# Mutations in an antibody Fv against the copper chaperone CopZ

The target is the bacterial copper chaperone CopZ.

Target sequence: MEKTFTVKGMTCMNCANHVKEALLKVDGVTSAKVDLEQKKATIEADSTVSDKALKDAVSDAGYKAKFGFFK

Starting Fv, numbered sequentially along each chain: VH: EVQLVESGGGLIQPGGSLRLSCSASEFPSEGTQDTWVRQAPGKGLEWVSIIKQLGVTFYADSVKGRFSISRDDSRNTLYLQMNSLRAEDTAVYYCARSDTRRNGLSGGAAFDIWGQGTMVTVSS VL: QSALTQPPSASGSPGQSVTISCTGTRSDIGGGRFVSWYQQHPGKAPKLIISENSKRLSGVPARFSGSKSGNRASLTVSGLQTEDEADYYCSSRTSKPNHYVFGTGTKVTVL

Backbone model:
């Protein structure tokens, strides 16, 4: 499956790469794309990956993830 | 069609080092995961290591700290550096690739492309 | 590393069905993780035949089917043919992030 969400706090490509690396370490995530200008991340994963796991990974990297219409 | 060819196998003494290569006919995409899987003679398959985007890597407990997976995009080649080799590392080593963008295999690493293997024998 | 448990062998006559079990734990198969199946003929590399529990790869005959329930996955070969004689392995991710495990393997013999 594919999942897209907002990532706040990214200001440069190094920030985007840190978020991308953190997402790739989440169990079940197979690929990640991070768009610095739109402040969005897109991951490919199986159905075992929760929004919480993604949110926690982004938080541990120093940024904030927002999902759905509560962004 | 992607083709994978392993090389670098051979006979080595315990405690020695060996570097395996896996030549790929196509560059990896962002969704590509490359892996090493080994099979001891007469035994089953055992996962060894995987590499993802940005050089993100994971290892089986049995090889962690001794083996290192890497990928050289300029040469389109996957490597397995094996140090502190033991008799139990004796196996045919396969490289394998999951290409989720091409085959629509999202989620769960399904390795749909395999090389033919290279034999590593660790014996005194 | 723990392997997924498979019967060491299974057999059937041409045209019959054989079913291979793959039993894991709550932390692998039972944890909602996908199961893949591989076929390996003697002296050859493994070939992926089923992914995501039940999805056949392109070119894999319809007589191969996969399923999963709880801690157990199954591969069924219906209408068994002589070329189906091979070793079969299941595989899934484990409880350790991005770690993988194969089953113990099943030799299928066509009588």
């Amino acid at each position: 499956m594919e999942k897209t969400f907002t990532v706040k706090g990214m200001t440069c490509m190094n920030c985007a790469n840190h978020v991308k690396e953190a997402l790739l370490k989440v169990d079940g995530v197979t690929s990640a794309k991070v768009d610095l200008e739109q402040k969005k991340a897109t991951i490919e994963a199986d159905s075992t990956v929760s929004d919480k796991a993604l949110k926690d990974a982004v938080s541990d990297a120093g940024y904030k993830a927002k999902f759905g219409f509560f962004k | 069609e992607v083709q994978l060819v392993e090389s670098g196998g051979g006979l080595i003494q315990p405690g020695g080092s060996l570097r395996l290569s896996c030549s790929a006919s196509e560059f990896p995409s962002e969704g590509t995961q490359d892996t090493w899987v080994r099979q001891a003679p007469g035994k089953g398959l055992e996962w060894v290591s995987i590499i993802k985007q940005l050089g993100v890597t994971f290892y089986a407990d049995s090889v962690k700290g001794r083996f290192s997976i890497s990928r050289d995009d300029s040469r389109n080649t996957l490597y397995l550096q094996m140090n502190s080799l033991r008799a139990e590392d004796t196996a045919v080593y396969y490289c394998a690739r999951s290409d989720t963008r091409r085959n629509g295999l999202s989620g769960g690493a399904a390795f749909d492309i395999w090389g033919q293997g290279t034999m590593v024998t660790v014996s005194s | 590393q723990s392997a997924l448990t498979q019967p060491p062998s299974a057999s059937g006559s041409p045209g019959q069905s054989v079913t291979i079990s793959c039993t894991g734990t709550r932390s692998d198969i039972g944890g909602g993780r996908f199961v893949s199946w591989y076929q390996q003929h003697p002296g050859k590399a493994p070939k992926l035949i089923i992914s995501e529990n039940s999805k056949r790869l392109s070119g894999v005959p319809a007589r191969f089917s996969g399923s999963k329930s709880g801690n157990r996955a199954s591969l069924t070969v219906s209408g068994l043919q002589t070329e189906d004689e091979a070793d079969y392995y299941c595989s899934s991710r484990t409880s350790k992030p991005n770690h993988y495990v194969f089953g113990t393997g099943t030799k299928v013999t066509v009588l």

Nothing here was measured in an experiment: the structures and the effects on binding are all computational predictions.

Variant 1. VH E30Y in CDR-H1 is paired with VL G31L in CDR-L1, and predicted affinity falls. An acid becomes an aromatic residue, and a flexible glycine gains a hydrophobic side chain. Neither the starting design nor the variant can be placed reliably on CopZ, so no contact accounts for the difference. The starting design remains the incumbent, the best design so far and the parent of the next variant.

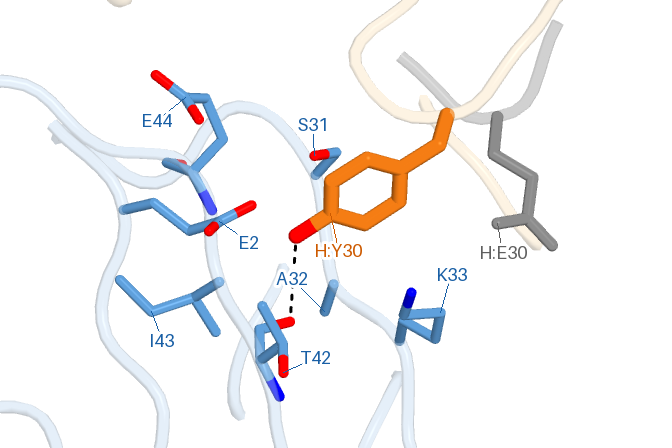
VH E30Y, with the old side chain in gray, the new one in orange, and CopZ residues including Glu2, Ser31, Lys33 and Glu44 in blue. Throughout, dashed lines are the polar contacts of just the one model drawn; a bond that most other predictions lack is treated as absent in the text.

Variant 2. With VH G108S in CDR-H3 and VL R93P in CDR-L3, predicted affinity falls. Both mutations restrict the backbone, and proline also removes a positive charge. The binding geometry is uncertain before and after, so the cause stays open.

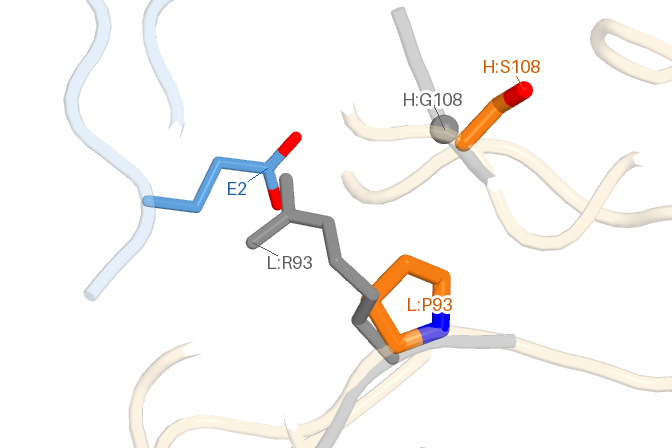
VL R93P and VH G108S with CopZ Glu2, the old binder superposed on the new pose.

Variant 3. VH Q53L alone, in CDR-H2, lowers predicted affinity. Leucine is similar in size to glutamine but its side chain cannot form hydrogen bonds. The amide may therefore be useful, although there is no dependable model of either complex to confirm it.

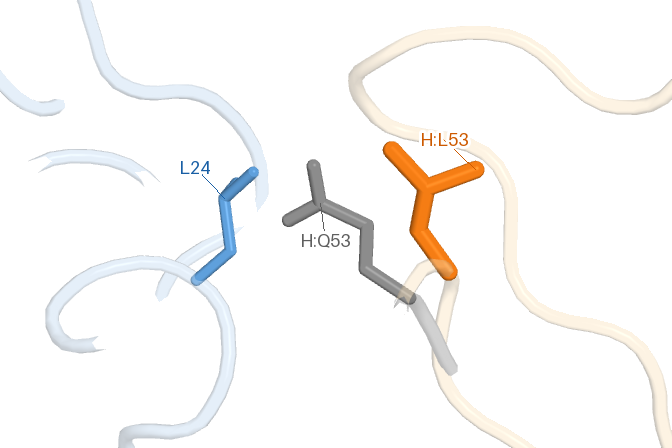
VH Q53L with CopZ Leu24, the old binder laid over the new pose.

Variant 4. VH R101Y and VH G107W put large aromatic side chains into CDR-H3. Predicted affinity falls. Such rings can bury much surface when they find a matching site, but the Fv still has no well-defined position on CopZ, and neither mutation can be judged separately.

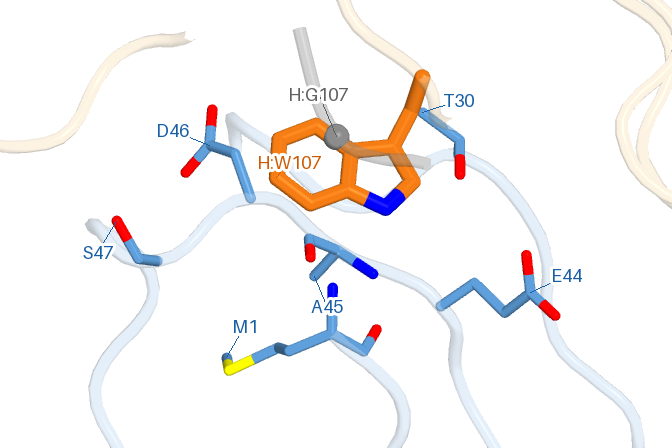
VH G107W with CopZ Met1, Thr30 and the stretch from Glu44 to Ser47.

Variant 5. Combining VH Q53H with VL R93N brings a fall in predicted affinity. Both positions stay polar, though VL loses a long, positively charged side chain. The complex is again too uncertain to interpret, and the starting design is still the incumbent.

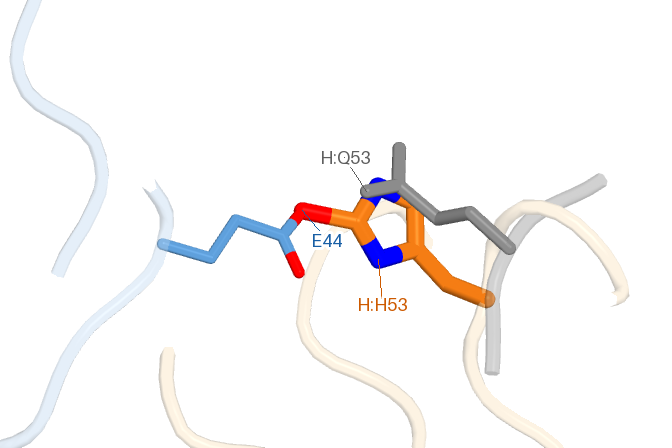
VH Q53H with CopZ Glu44, the old binder aligned to the new pose.

Variant 6. VH R101K in CDR-H3 comes with VL F34H in CDR-L1, and predicted affinity rises. The Fv now takes up a credible position on the target. VL His34 grazes CopZ Asp46 and Ser47, a polar loop that plausibly suits an imidazole better than a phenyl ring. VH Lys101 keeps the positive charge and lies near CopZ Lys33, a pairing that should repel and does not explain the gain. Neither mutation can take the credit alone, and both pass into the new incumbent.

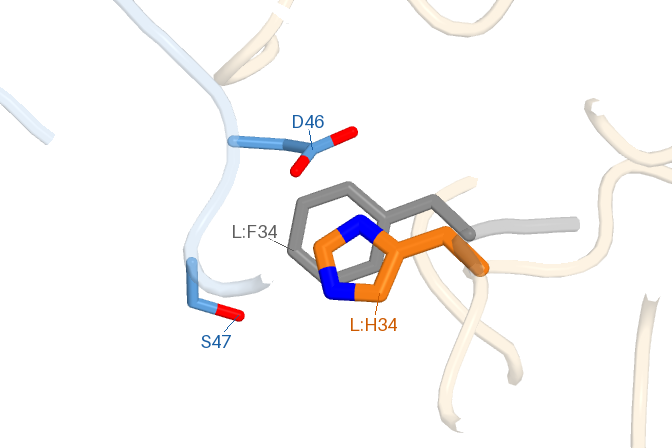
VL F34H with CopZ Asp46 and Ser47.

Variant 7. VH K52L in CDR-H2 and VL P97D in CDR-L3 make predicted affinity fall sharply. In the incumbent, VH Lys52 donates hydrogen bonds to the backbone of CopZ Leu24 and Val29, while VL Pro97 lightly brushes CopZ Lys25 and Asp27. Leucine cannot replace those bonds, and the new aspartate would bring negative charge toward CopZ Asp27. Either could be why the variant no longer docks convincingly.

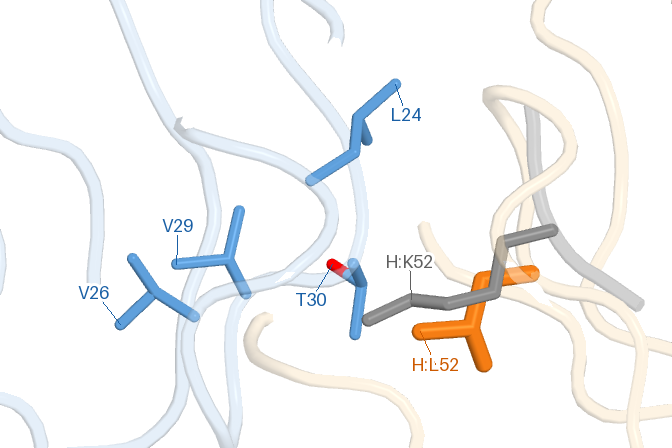
VH K52L with CopZ Leu24, Val26, Val29 and Thr30, the variant superposed on the earlier design's pose.

Variant 8. When VL P97R is made alone, predicted affinity falls steeply. The proline has only marginal contact with CopZ Lys25 and Asp27, yet replacing it leaves the whole placement in doubt, even though arginine could in principle pair with that aspartate. Proline may be holding CDR-L3 in shape, or there may be little room here for a charged side chain.

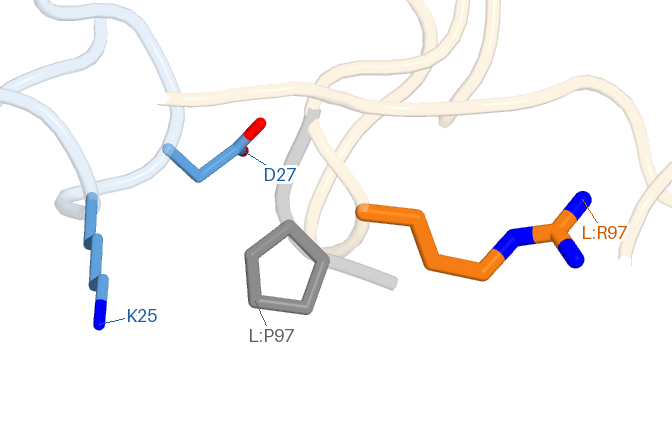
VL P97R with CopZ Lys25 and Asp27.

Variant 9. VH K52L returns, now with VH K101N, and the result is a large fall in predicted affinity. Asparagine would remove the like charge near CopZ Lys33, but leucine again gives up the backbone hydrogen bonds to CopZ Leu24 and Val29, and no reliable complex emerges. The loss of VH Lys52 is shared with variant 7, which makes it a likely cause, though neither variant isolates it.

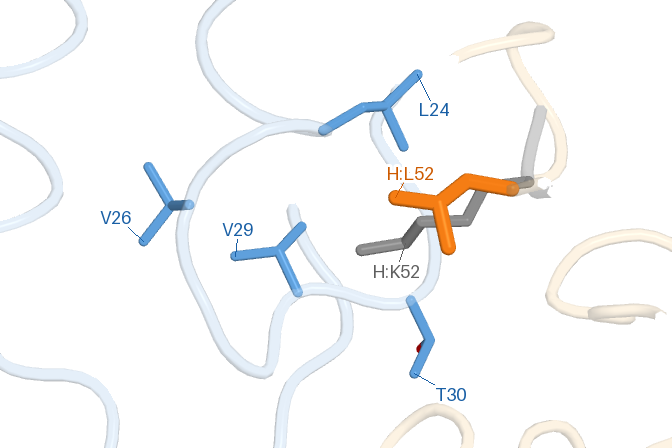
VH K52L, with the variant laid over the earlier design's pose beside CopZ Leu24, Val26, Val29 and Thr30.

Variant 10. With VH L54E in CDR-H2 and VL P97R together, predicted affinity falls. In the incumbent, VH Leu54 rests against Lys20, Glu21 and Leu24 on a CopZ helix. Glutamate would exchange that hydrophobic contact for a charge close to both a base and an acid. The fall is smaller than with VL P97R alone, so VH L54E cannot be called harmful in itself, and the variant's geometry is too uncertain to explain the difference.

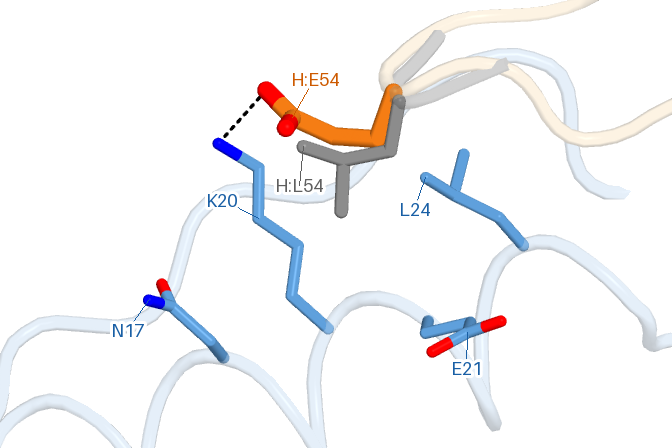
VH L54E with CopZ Asn17, Lys20, Glu21 and Leu24.

Variant 11. VH G31P and VH T32V change neighboring residues of CDR-H1. Predicted affinity rises greatly. Where the glycine only skimmed CopZ Thr30 and Ser31, VH Pro31 sits against Ser31 on the target's strand. VH position 32 has no lasting contact as either threonine or valine. Elsewhere, VH Gln53 shifts from CopZ Lys20 to Ser31, VH Lys101 gains a salt bridge to CopZ Glu2, and VL Asn98 gains a hydrogen bond to the backbone of CopZ Gly28, while VH Thr100 loses its bond to CopZ Glu44. A stiffer CDR-H1 may be seating the whole Fv better. The mutations are carried forward as a pair.

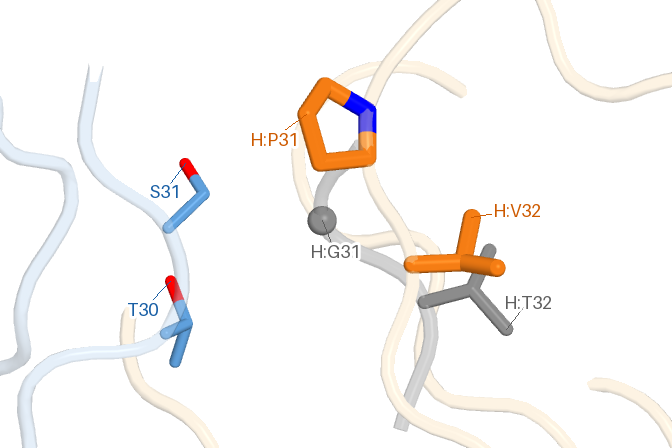
VH G31P and VH T32V with CopZ Thr30 and Ser31.

Variant 12. VL R93N and VL N98L, both in CDR-L3, send predicted affinity far down. In the incumbent, VL Arg93 forms salt bridges with CopZ Asp27 and Asp46 and a hydrogen bond with CopZ Thr48. VL Asn98 bonds to the backbone of CopZ Lys25 and Gly28, and through its own backbone to CopZ Asp27. A neutral asparagine cannot keep the salt bridges, and a leucine side chain cannot form hydrogen bonds. Either loss could explain why the variant has no settled binding mode.

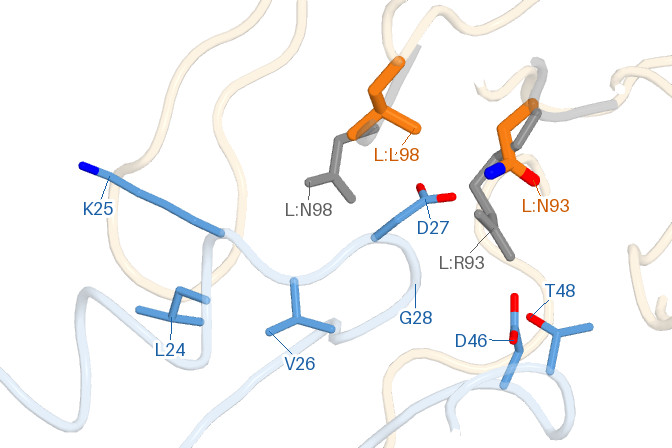
VL N98L and VL R93N with CopZ Leu24 through Gly28, Asp46 and Thr48, the variant aligned to the earlier design's pose.

Variant 13. After VH Q33S in CDR-H1, predicted affinity falls sharply. VH Gln33 lies against CopZ Thr30, and with serine the Fv can no longer be positioned with confidence. Serine is probably too short to fill that space, though the glutamine may also support the surrounding loops.

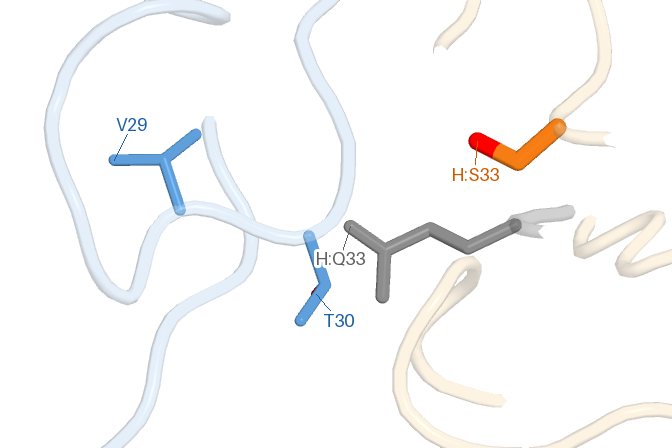
VH Q33S with CopZ Val29 and Thr30.

Variant 14. VH G55S, in CDR-H2, raises predicted affinity. Neither glycine nor serine makes persistent contact with CopZ, so direct contacts do not explain the gain. The position lies between VH Leu54 and Val56, which both touch the target helix, and serine might steady that turn. This variant becomes the incumbent.

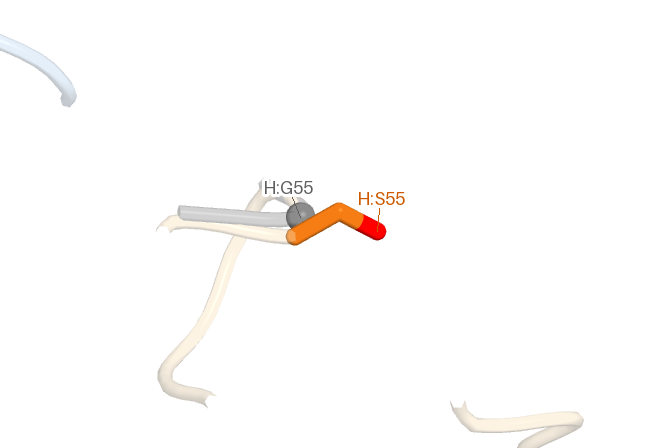
VH G55S, with no CopZ residue near enough to be drawn.

Variant 15. VH V56L enlarges a CDR-H2 side chain by one carbon, and predicted affinity falls a long way. Valine contacts CopZ Leu24, whereas leucine also reaches CopZ Glu21 and Lys25. Across the interface, VL His34 gains a hydrogen bond to CopZ Asp46, but VL Asn98 loses its bond to the backbone of CopZ Gly28. The extra bulk may nudge the Fv out of its preferred seat. Touching more of the target need not mean fitting it better.

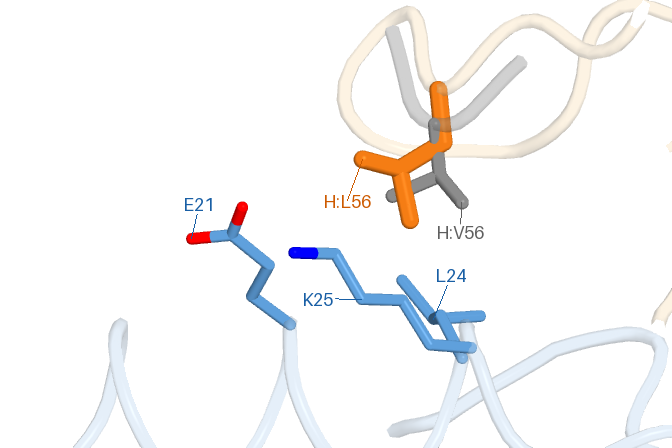
VH V56L with CopZ Glu21, Leu24 and Lys25.

Variant 16. VH S106P in CDR-H3 and VL L57P in CDR-L2 leave predicted affinity essentially unchanged. VH position 106 trades a glancing contact with CopZ Asp46 for equally faint ones with CopZ Met1 and Glu44, and VL position 57 has no consistent partner before or after. Both sites appear peripheral, and the incumbent stays.

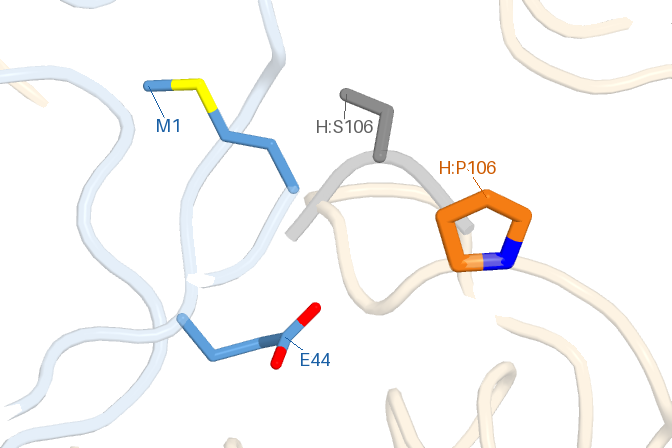
VH S106P with CopZ Met1 and Glu44, the old binder superposed on the new pose.

Variant 17. With VL L57P by itself, predicted affinity holds about level. Neither residue engages CopZ in a sustained way. This suggests that variant 16 combines two roughly neutral mutations, with no hidden gain and loss canceling out. The mutation is not kept.

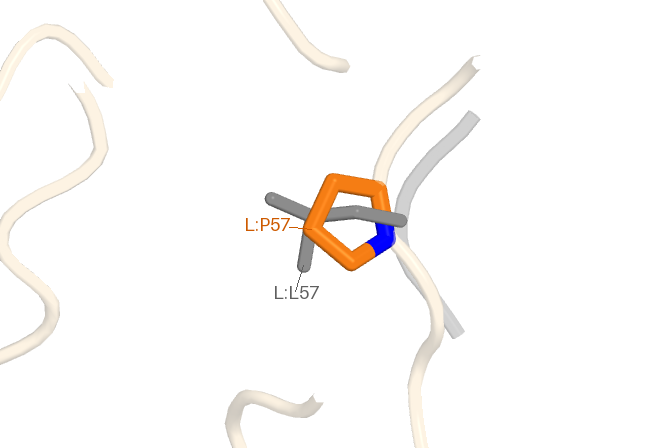
VL L57P, with no CopZ residue close enough to appear.

The best design overall is variant 14, whose predicted affinity is far above that of the start. It carries VH G31P, T32V, G55S and R101K, together with VL F34H.

Final Fv: VH: EVQLVESGGGLIQPGGSLRLSCSASEFPSEPVQDTWVRQAPGKGLEWVSIIKQLSVTFYADSVKGRFSISRDDSRNTLYLQMNSLRAEDTAVYYCARSDTKRNGLSGGAAFDIWGQGTMVTVSS VL: QSALTQPPSASGSPGQSVTISCTGTRSDIGGGRHVSWYQQHPGKAPKLIISENSKRLSGVPARFSGSKSGNRASLTVSGLQTEDEADYYCSSRTSKPNHYVFGTGTKVTVL

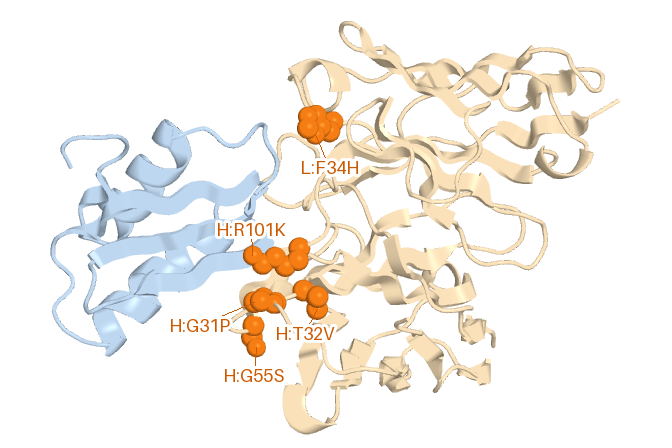
The whole final complex, with CopZ in pale blue, the Fv in pale orange, and side chains that differ from the start as orange spheres.

Against the acidic loops of CopZ, the predictions favor a long cation supported by polar side chains. VL Arg93 bridges CopZ Asp27 and Asp46, and VL His34 hydrogen-bonds to CopZ Ser47 while leaning on Thr48. Along the exposed target backbone from Leu24 to Val29, they favor hydrogen-bond donors, supplied by VH Lys52 and VL Asn98, with VL Pro97 resting on CopZ Asp27.

On the target helix, the modeled interface is hydrophobic and sensitive to size. VH Leu54 covers CopZ Lys20, Glu21 and Leu24, VH Phe58 lies on CopZ Lys25, and VH position 56 does much better with valine than leucine. On the target strands, VH Pro31 and Gln33 meet CopZ Ser31 and Thr30 respectively, and VH Gln53 bonds to the backbone of CopZ Ala32. Complementary charges complete the site, pairing VH Glu30 with CopZ Lys33 and VH Lys101 with CopZ Glu2.

The predictions also favor keeping VH Ser55 and the VH Pro31 and Val32 pair, possibly for the loop shapes they support. They argue against shortening VH Gln33, enlarging VH Val56 or putting a charge in place of VL Pro97. On the less direct evidence of paired mutations, they also disfavor giving up the charges and hydrogen bonds of VH Lys52, VL Arg93 and VL Asn98.